The starting design is a nanobody that rests its CDR2 and CDR3 loops against TsaE, a tRNA threonylcarbamoyladenosine biosynthesis protein from a candidate-phyla bacterium. All structures and changes in binding described here come from computation, not experiment.

Target sequence: MSTDKTLQLSSASFEETEKLGEAIGRQLKGGEVIELTSDLGGGKTTFVRGLARGMGSSDKVASPTFTVSKQYTAGDLRLVHYDFYRLHDPGLLQYELAEFIDDSKIITVVEWADIVHDVLPANRFTLSIKSTGDTSRQITAHVPTSLAYLLSEVS

Starting nanobody: DVQLVESGGGLVNPGGSLRLSCAASGRTVSDYNMGWFRQAPGKEREFVVAILKIGLTQDAVSLEGRFTISRDNAKNTVYLQINSLRPEDTAVYYCASGDRSIGDDFQSPSTYDYWGQGTLVTVSS

Structure prediction before any mutation:
């Protein structure tokens, strides 16, 4: 508890949510694990679009709900975005996920992670996005001390 | 030189609403974190709400969402909308400007480097 920080922020627009992602993305070094949770109506893909842009990727970002995962390249780094919403059993994906989490060149973003919770490291950035209006969101971040650098340029 | 000038304070009835203004010069409000603090008689300066340069906001949880910050970049002005006013909201309200990230404790007055002189809000009982 004393080693972690919980922050609550309000976003009035998709642009603000994306800018948060971008500021965090600029600080990604590789090897980070980010868990995204939301109610229906989300903003998770908007946040991930920001992350990819902040990392320096020019790839188009789309929701992985139907494909389960998508990957984006940014120089030597790769952003891998999983959405387990449609799965009750991760199957072999849990082994792929475990391999990516251990890779120092990969940033792993996971939505709907209940079925893979045992694979996720305790030392992870958790971000919860709750709809408060058409484009507005309440954002709660749980940030371990070791990952506090991810917020150093959020201003 | 940076100047922040608050206005709009006054006497209001409980349950009422009030909008405070903070006109800035020497800093563009969209390029800095802007915050509102308040100080009741005999108490320390207390965080109310802030807006980051990227537009995200944070309010004090204890204030139950009754305080909303906004900015008008064309007028270089920040506003504080206060709703459902209570007698305990009586305080001098201060506008503040800083350039720290949210990773610092930006609810702390020490993270802001410029302050206005304040505007008094009095809620009658």
């Amino acid at each position: 508890m004393s080693t972690d920080k919980t922050l609550q922020l309000s976003s009035a627009s998709f642009e603000e949510t994306e800018k948060l992602g971008e500021a965090i993305g600029r600080q990604l070094k590789g090897g980070e694990v980010i868990e995204l949770t939301s109610d229906l109506g989300g903003g998770k893909t908007t946040f991930v679009r920001g992350l990819a842009r902040g990392m320096g990727s020019s790839d188009k970002v789309a929701s992985p709900t139907f494909t389960v995962s998508k990957q984006y390249t940014a120089g030597d780094l790769r952003l891998v975005h999983y959405d387990f919403y449609r799965l009750h059993d991760p199957g072999l994906l849990q082994y792929e996920l475990a391999e990516f989490i251990d890779d120092s060149k990969i940033i792993t973003v996971v939505e709907w992670a209940d079925i893979v919770h045992d694979v996720l490291p305790a030392n992870r950035f958790t971000l919860s996005i709750k709809s408060t209006g058409d484009t507005s969101r309440q954002i709660t971040a749980h940030v371990p001390t070791s990952l506090a650098y991810l917020l150093s340029e959020v201003s | 030189d940076v100047q922040l000038v608050e206005s709009g304070g006054g006497l209001v009835n409980p349950g009422g609403s009030l909008r405070l203004s903070c006109a800035a010069s020497g800093r563009t409000v969209s390029d800095y974190n802007m915050g509102w603090f308040r100080q009741a008689p005999g108490k320390e300066r207390e965080f109310v709400v802030a807006i980051l340069k990227i537009g995200l906001t944070q309010d004090a949880v204890s204030l139950e969402g009754r305080f909303t910050i906004s900015r008008d970049n064309a007028k270089n002005t920040v506003y504080l909308q206060i709703n459902s006013l209570r007698p305990e909201d009586t305080a001098v309200y201060y506008c503040a400007s800083g350039d720290r990230s949210i990773g610092d404790d930006f609810q702390s007055p020490s993270t802001y480097d410029y302050w206005g002189q304040g505007t008094l809000v009095t809620v009658s009982s």

Numbering is sequential along each chain. In CDR2, Thr57 pairs its backbone with target Ser10 in the N-terminal strand, while Leu52, Lys53 and Ile54 meet the target's C-terminal tail. In CDR3, Ile102 lies between strand and tail. Each variant is built from, and compared with, the best design so far, called the reference.

The first variant combines Asn33→Ser in CDR1 with Gln58→Lys and Ile102→Thr. Asn33 grazes target Ser155, Gln58 hydrogen-bonds to the backbone of target Gln8, and Ile102 packs against target Leu7, Leu9, Leu151 and Val154. Predicted affinity falls sharply, and no reliable pose emerges. Threonine may cover that hydrophobic patch poorly, although the substitutions cannot be separated.

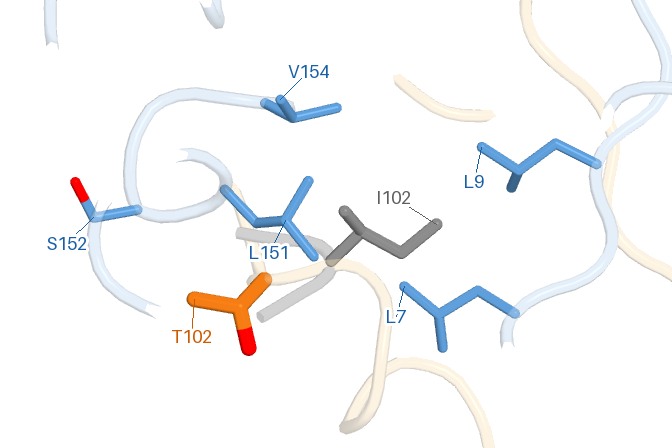
Ile102→Thr near target Leu7, Leu9, Leu151 and Val154, with the old side chain gray, the new one orange and the target blue. These views use one predicted model apiece and draw its polar contacts as dashes; a bond that most other predictions lack is treated as absent in the text.

Leu52→Ile, Gln58→Leu and Gly103→Leu alter, respectively, a contact with target Val154 and Ser155, the bond to target Gln8, and a backbone bond to target Lys5. Predicted binding improves, making this the reference. Ile52 and Leu58 both reach target Leu9, while Leu103 keeps the backbone bond and adds packing against target Lys5, Leu7, Val143, Ala148 and Leu151. Burying more nonpolar surface probably explains the gain.

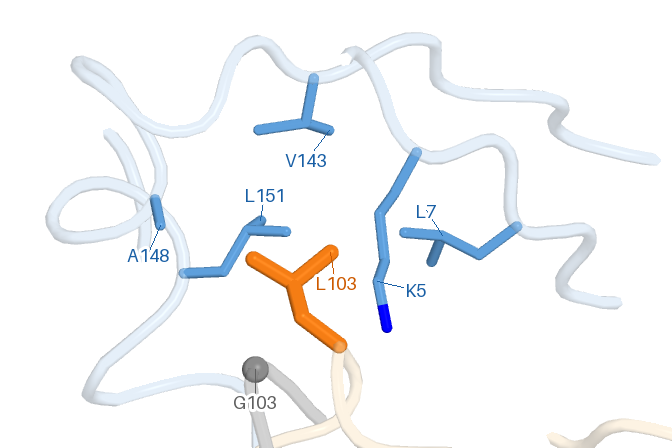
Gly103→Leu among target Lys5, Leu7, Val143, Ala148 and Leu151.

Next come Ile54→Ser, Asp59→Thr and Ile102→Asn. Ile54 contacts target Leu20 and Val154, Ile102 contacts target Leu7 and Leu151, and Asp59 has no steady partner. The modelled interaction gets much weaker, leaving no trustworthy pose from which to identify a cause.

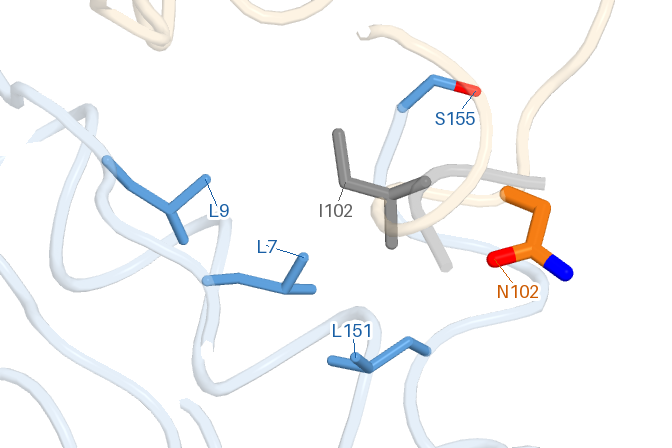
Ile102→Asn beside target Leu7, Leu9, Leu151 and Ser155.

Gly55→Glu, Leu56→Glu and Leu58→Pro all fall in CDR2. Gly55 brushes target Glu16, Leu56 spans target Leu9 to Ser11 and helical Glu16 and Leu20, and Leu58 rests on target Leu9. The combination is predicted to impair binding severely, and its placement is uncertain. The glutamates may repel target Glu16, and proline could distort the paired backbone.

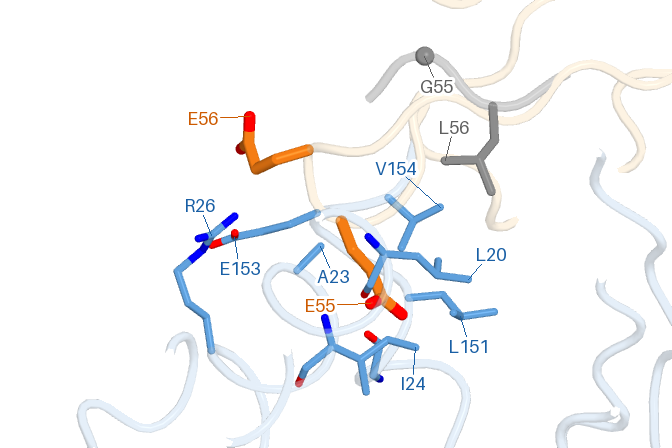
Gly55→Glu and Leu56→Glu with target Leu20, Ala23, Arg26 and Val154.

Ile54→Ser and Ile102→Asn, which remove the same hydrophobic contacts as before, now accompany Asp105→Glu, at a CDR3 position without steady contacts. Predicted binding is essentially unchanged, so the reference stays. The nanobody shifts: Ser54 scarcely meets the target, Asn102 touches target Ser152, Leu58 reaches target Leu7, and Asp59 pairs with the backbone of target Gln8. Longer strand pairing may offset the lost packing.

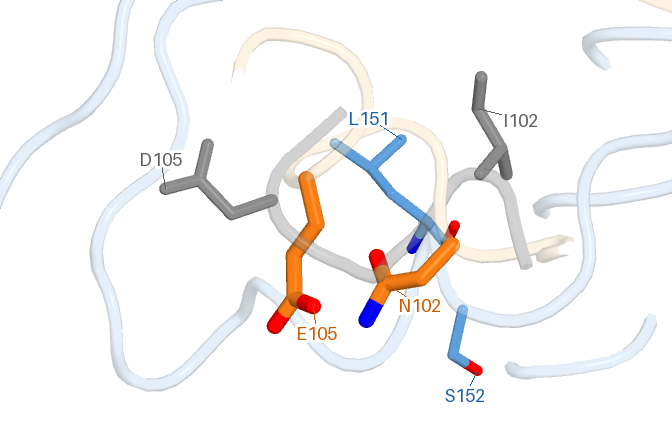
Ile102→Asn and Asp105→Glu, shown with target Leu151 and Ser152.

The same two isoleucine substitutions are then joined by Phe106→Leu, at another CDR3 position with no lasting partner. Predicted affinity rises, and this variant becomes the reference. The same shift occurs, and Leu103 now covers target Leu7, Leu9, Leu151 and Val154, the patch originally held by Ile102. Leu106 makes no steady contact, so the interface does not explain the advantage over the preceding variant; an effect on loop shape is possible.

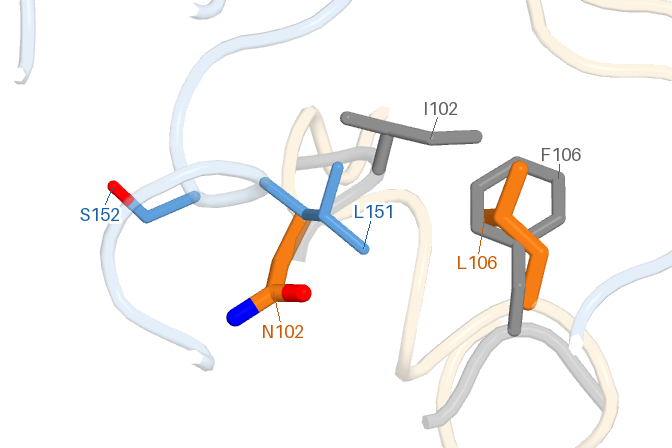
Ile102→Asn and Phe106→Leu, shown with target Leu151 and Ser152.

Gly55→Ile, Leu103→Asp and Asp104→Arg replace a glycine skimming target Ser10 and Glu16, the leucine on the hydrophobic patch, and an aspartate salt-bridged to target Lys5. They are expected to reduce affinity greatly, and no dependable pose remains. Burying a carboxylate is probably costly, as is setting arginine against lysine.

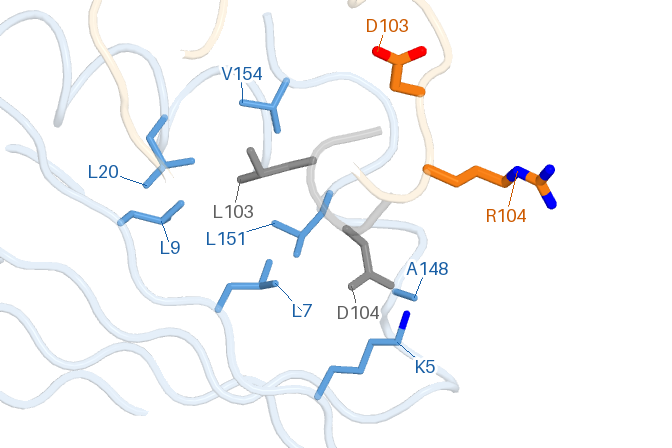
Leu103→Asp and Asp104→Arg near target Lys5, Leu7, Leu9 and Leu151.

In the variant carrying Leu56→Gln, Leu58→Val and Asp104→Gly, the outgoing residues contact the target's Leu9 and Ser11, Leu7 and Leu9, and Lys5, respectively. Predicted binding is strongly reduced, with no convincing arrangement. Thinner hydrophobic cover on the strand and loss of the salt bridge may both contribute.

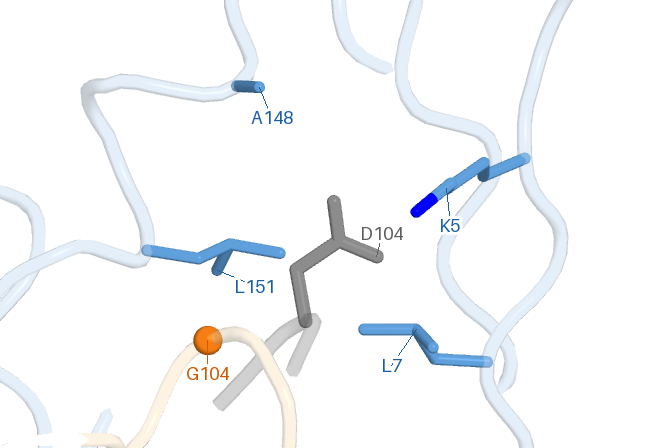
Asp104→Gly near target Lys5, Leu7, Ala148 and Leu151.

Ile52→Leu, Ser54→Ile and Leu58→Gln restore starting residues. Ile52 lies on target Val154 and Ser155, Ser54 makes only glancing contacts, and Leu58 covers target Leu7 and Leu9. The modelled interaction weakens markedly. In the shifted pose, Leu52 touches target Leu9 and Val154, Ile54 regains target Leu20 and Val154, and Gln58 bonds to the backbone of target Gln8, but Asp59 loses its pairing there. The recovered packing apparently cannot repay the losses along the strand.

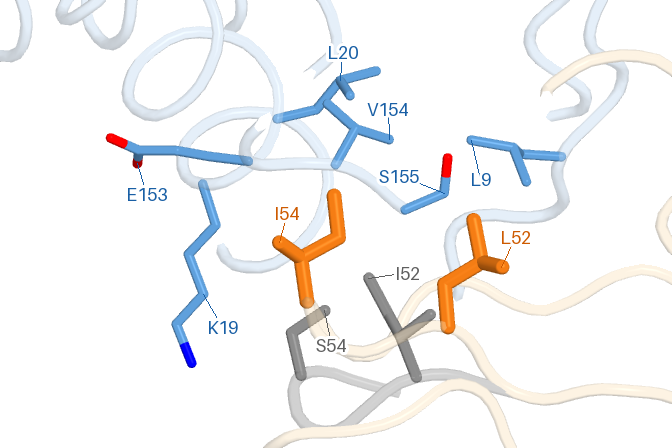
Ile52→Leu and Ser54→Ile with target Leu9, Leu20, Val154 and Ser155.

Gly55→Tyr, Leu58→Tyr and Leu103→Phe put aromatic rings in place of the glycine near target Glu16 and two leucines on target Leu7 and Leu9. Predicted affinity drops steeply, and the model finds no settled pose. The rings may be too bulky for surfaces that accommodate leucine.

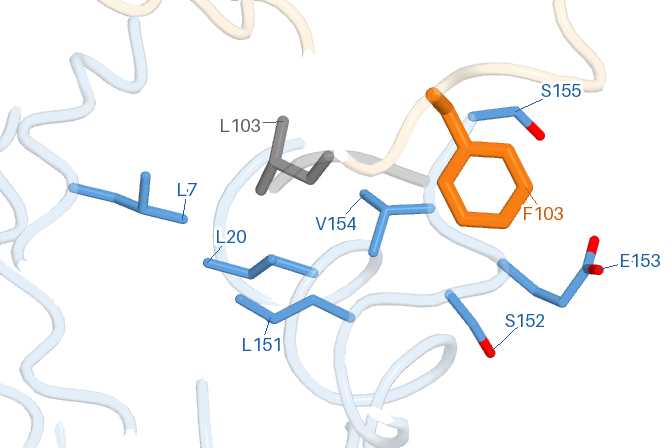
Leu103→Phe near target Leu7, Leu20, Leu151 and Val154.

With Leu56→Asn, Thr57→Asp and Asp104→Leu, the contacts at stake are packing on target Leu9 and Ser11, backbone pairing with target Ser10, and the salt bridge to target Lys5. Binding is predicted to suffer badly, and the geometry is unresolved. Aspartate is a poor strand former, which could compound the loss of packing and charge pairing.

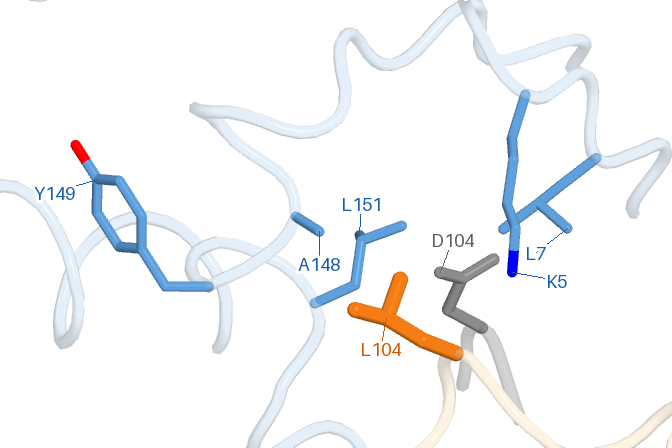
Asp104→Leu near target Lys5, Leu7, Tyr149 and Leu151.

Leu56→Phe and Thr57→Val change the same CDR2 pair, alongside Ser101→Arg in CDR3, where serine hydrogen-bonds to target Ser152, Glu153 and Val154. Predicted binding is greatly reduced. Without a credible pose, crowding by the larger side chains is only a conjecture.

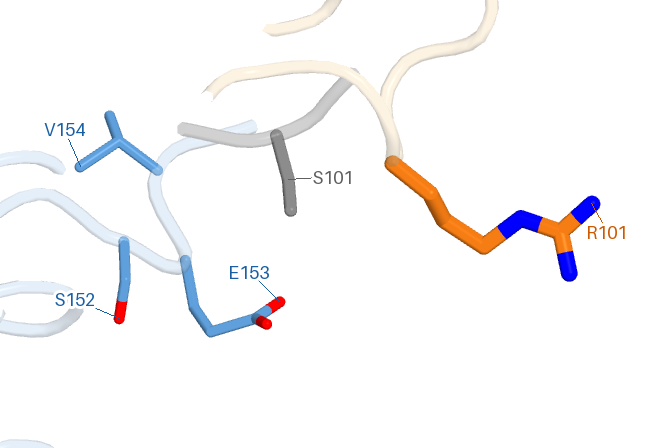
Ser101→Arg beside target Ser152, Glu153 and Val154.

Thr57→Ser, Leu103→Trp and Asp104→Gln affect the residues facing target Ser10, the hydrophobic patch and target Lys5. The modelled interaction becomes far weaker. Ser57 keeps the strand pairing, but Trp103 misses target Leu7 while retaining the rest of the patch, and Gln104 touches target Leu151 instead of Lys5. Ser101 also releases target Glu153. Poorer fit and the missing salt bridge are plausible causes.

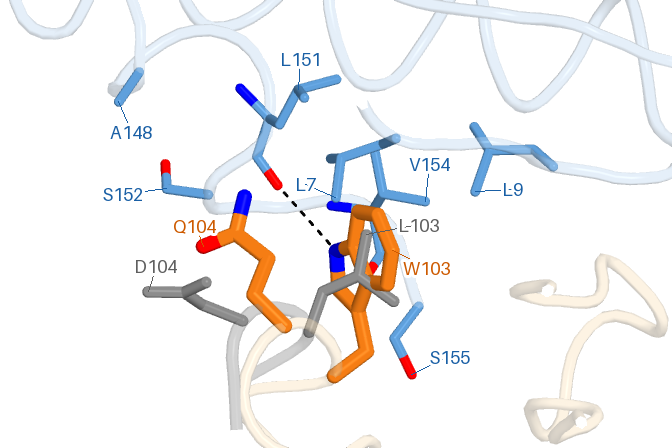
Leu103→Trp and Asp104→Gln with target Leu7, Leu9, Leu151 and Val154.

Another variant brings Ser54→His, Asp59→Leu and Asn102→Gln. Ser54 lightly touches target Glu16, Lys19 and Ser155, Asp59 pairs with and packs against target Gln8, and Asn102 meets target Ser152. A large fall in predicted affinity follows. Leu59 keeps the backbone bond, but the pose moves, His54 and Gln102 make only marginal contact, and Ser101 loses target Glu153 and Val154. A looser hold on the tail is the likely cost.

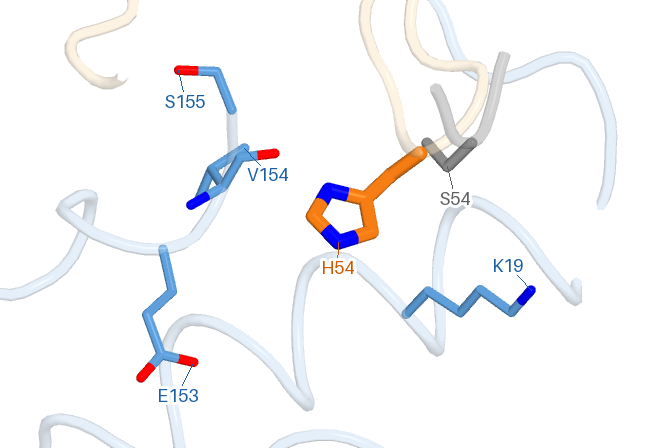
Ser54→His near target Lys19, Glu153, Val154 and Ser155.

Asp59→Thr, Ser101→Lys and Asp105→Glu involve the partner of target Gln8, the serine bonded to the target's tail, and a position lacking steady contacts. Together they are expected to enhance affinity, and the variant becomes the reference. Thr59 preserves strand pairing, and Lys101 lies along target Glu153 and Ser155 while keeping the backbone bond to Val154. Glu105 remains unengaged, but framework Val61 reaches target Thr6 and Asp104 adds a backbone bond to target Lys5. Threonine's strand preference and a positive charge near the acidic tail may both help.

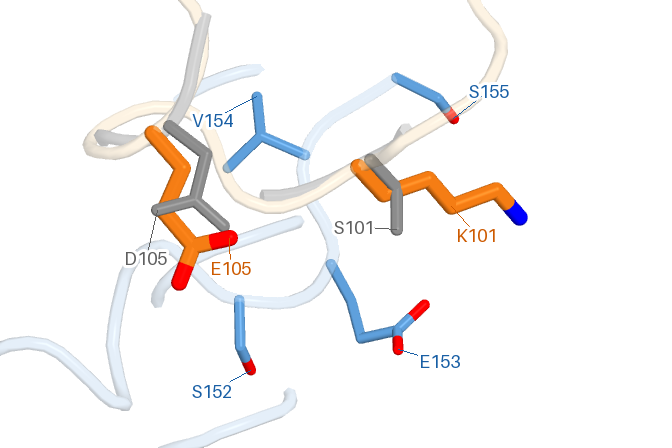
Ser101→Lys and Asp105→Glu, shown with target Ser152 to Ser155.

Ser54→Asp, Thr57→Ser and Thr59→Ser alter the light contact near target Lys19 and the threonines paired with target Ser10 and Gln8. Predicted affinity falls. Both pairings survive, Asp54 packs against target Lys19, and Lys101 gains a salt bridge to target Glu153, though Asp104 loses its backbone bond to target Lys5. These contacts do not clearly explain the decline; serine may support the strand less well than threonine.

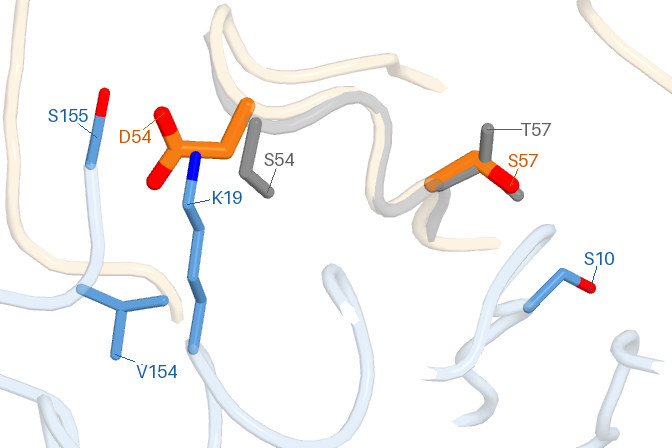
Ser54→Asp and Thr57→Ser with target Ser10, Lys19, Val154 and Ser155.

Gly55→His, Leu58→Phe and Thr59→Lys enlarge the residues beside the target's Ser10 and Glu16, Leu7 and Leu9, and Gln8, respectively. The modelled interaction is much weaker, and no pose can be trusted. Added bulk may prevent the two backbones from pairing.

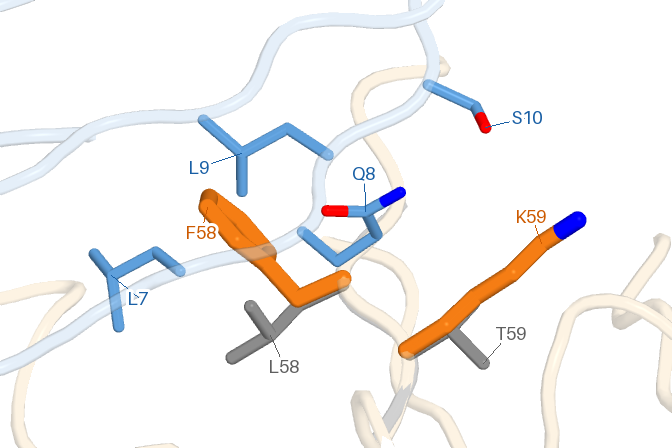
Leu58→Phe and Thr59→Lys along target Leu7 to Ser10.

The best design overall therefore carries Leu52→Ile, Ile54→Ser, Gln58→Leu, Asp59→Thr, Ser101→Lys, Ile102→Asn, Gly103→Leu, Asp105→Glu and Phe106→Leu. Its interface is confidently modelled, and its predicted binding is far stronger than that of the starting nanobody.

Final nanobody: DVQLVESGGGLVNPGGSLRLSCAASGRTVSDYNMGWFRQAPGKEREFVVAIIKSGLTLTAVSLEGRFTISRDNAKNTVYLQINSLRPEDTAVYYCASGDRKNLDELQSPSTYDYWGQGTLVTVSS

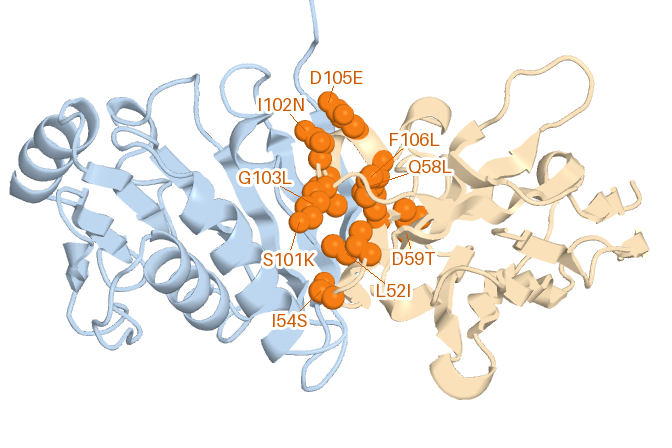
The final complex, with the target pale blue, the nanobody pale orange and the substituted side chains as orange spheres.

The predictions favor a binder that pairs with the target's N-terminal strand and covers the hydrophobic patch between that strand and the tail. Threonines at nanobody positions 57 and 59 suit the pairing with target Ser10 and Gln8. Leucines at 56, 58 and 103, with isoleucine at 52, cover target Leu7, Leu9, Leu151 and Val154. Asp104 complements target Lys5, and Lys101 fits alongside target Glu153. With Leu103 present, positions 54 and 102 can be small and polar, although this depends on the accompanying substitutions.

The predictions disfavor polar or aromatic replacements for the three leucines, loss of the negative charge at 104, and larger residues in place of Gly55. Because substitutions were always made in groups, these preferences are inferred from recurring patterns and not established for any single position.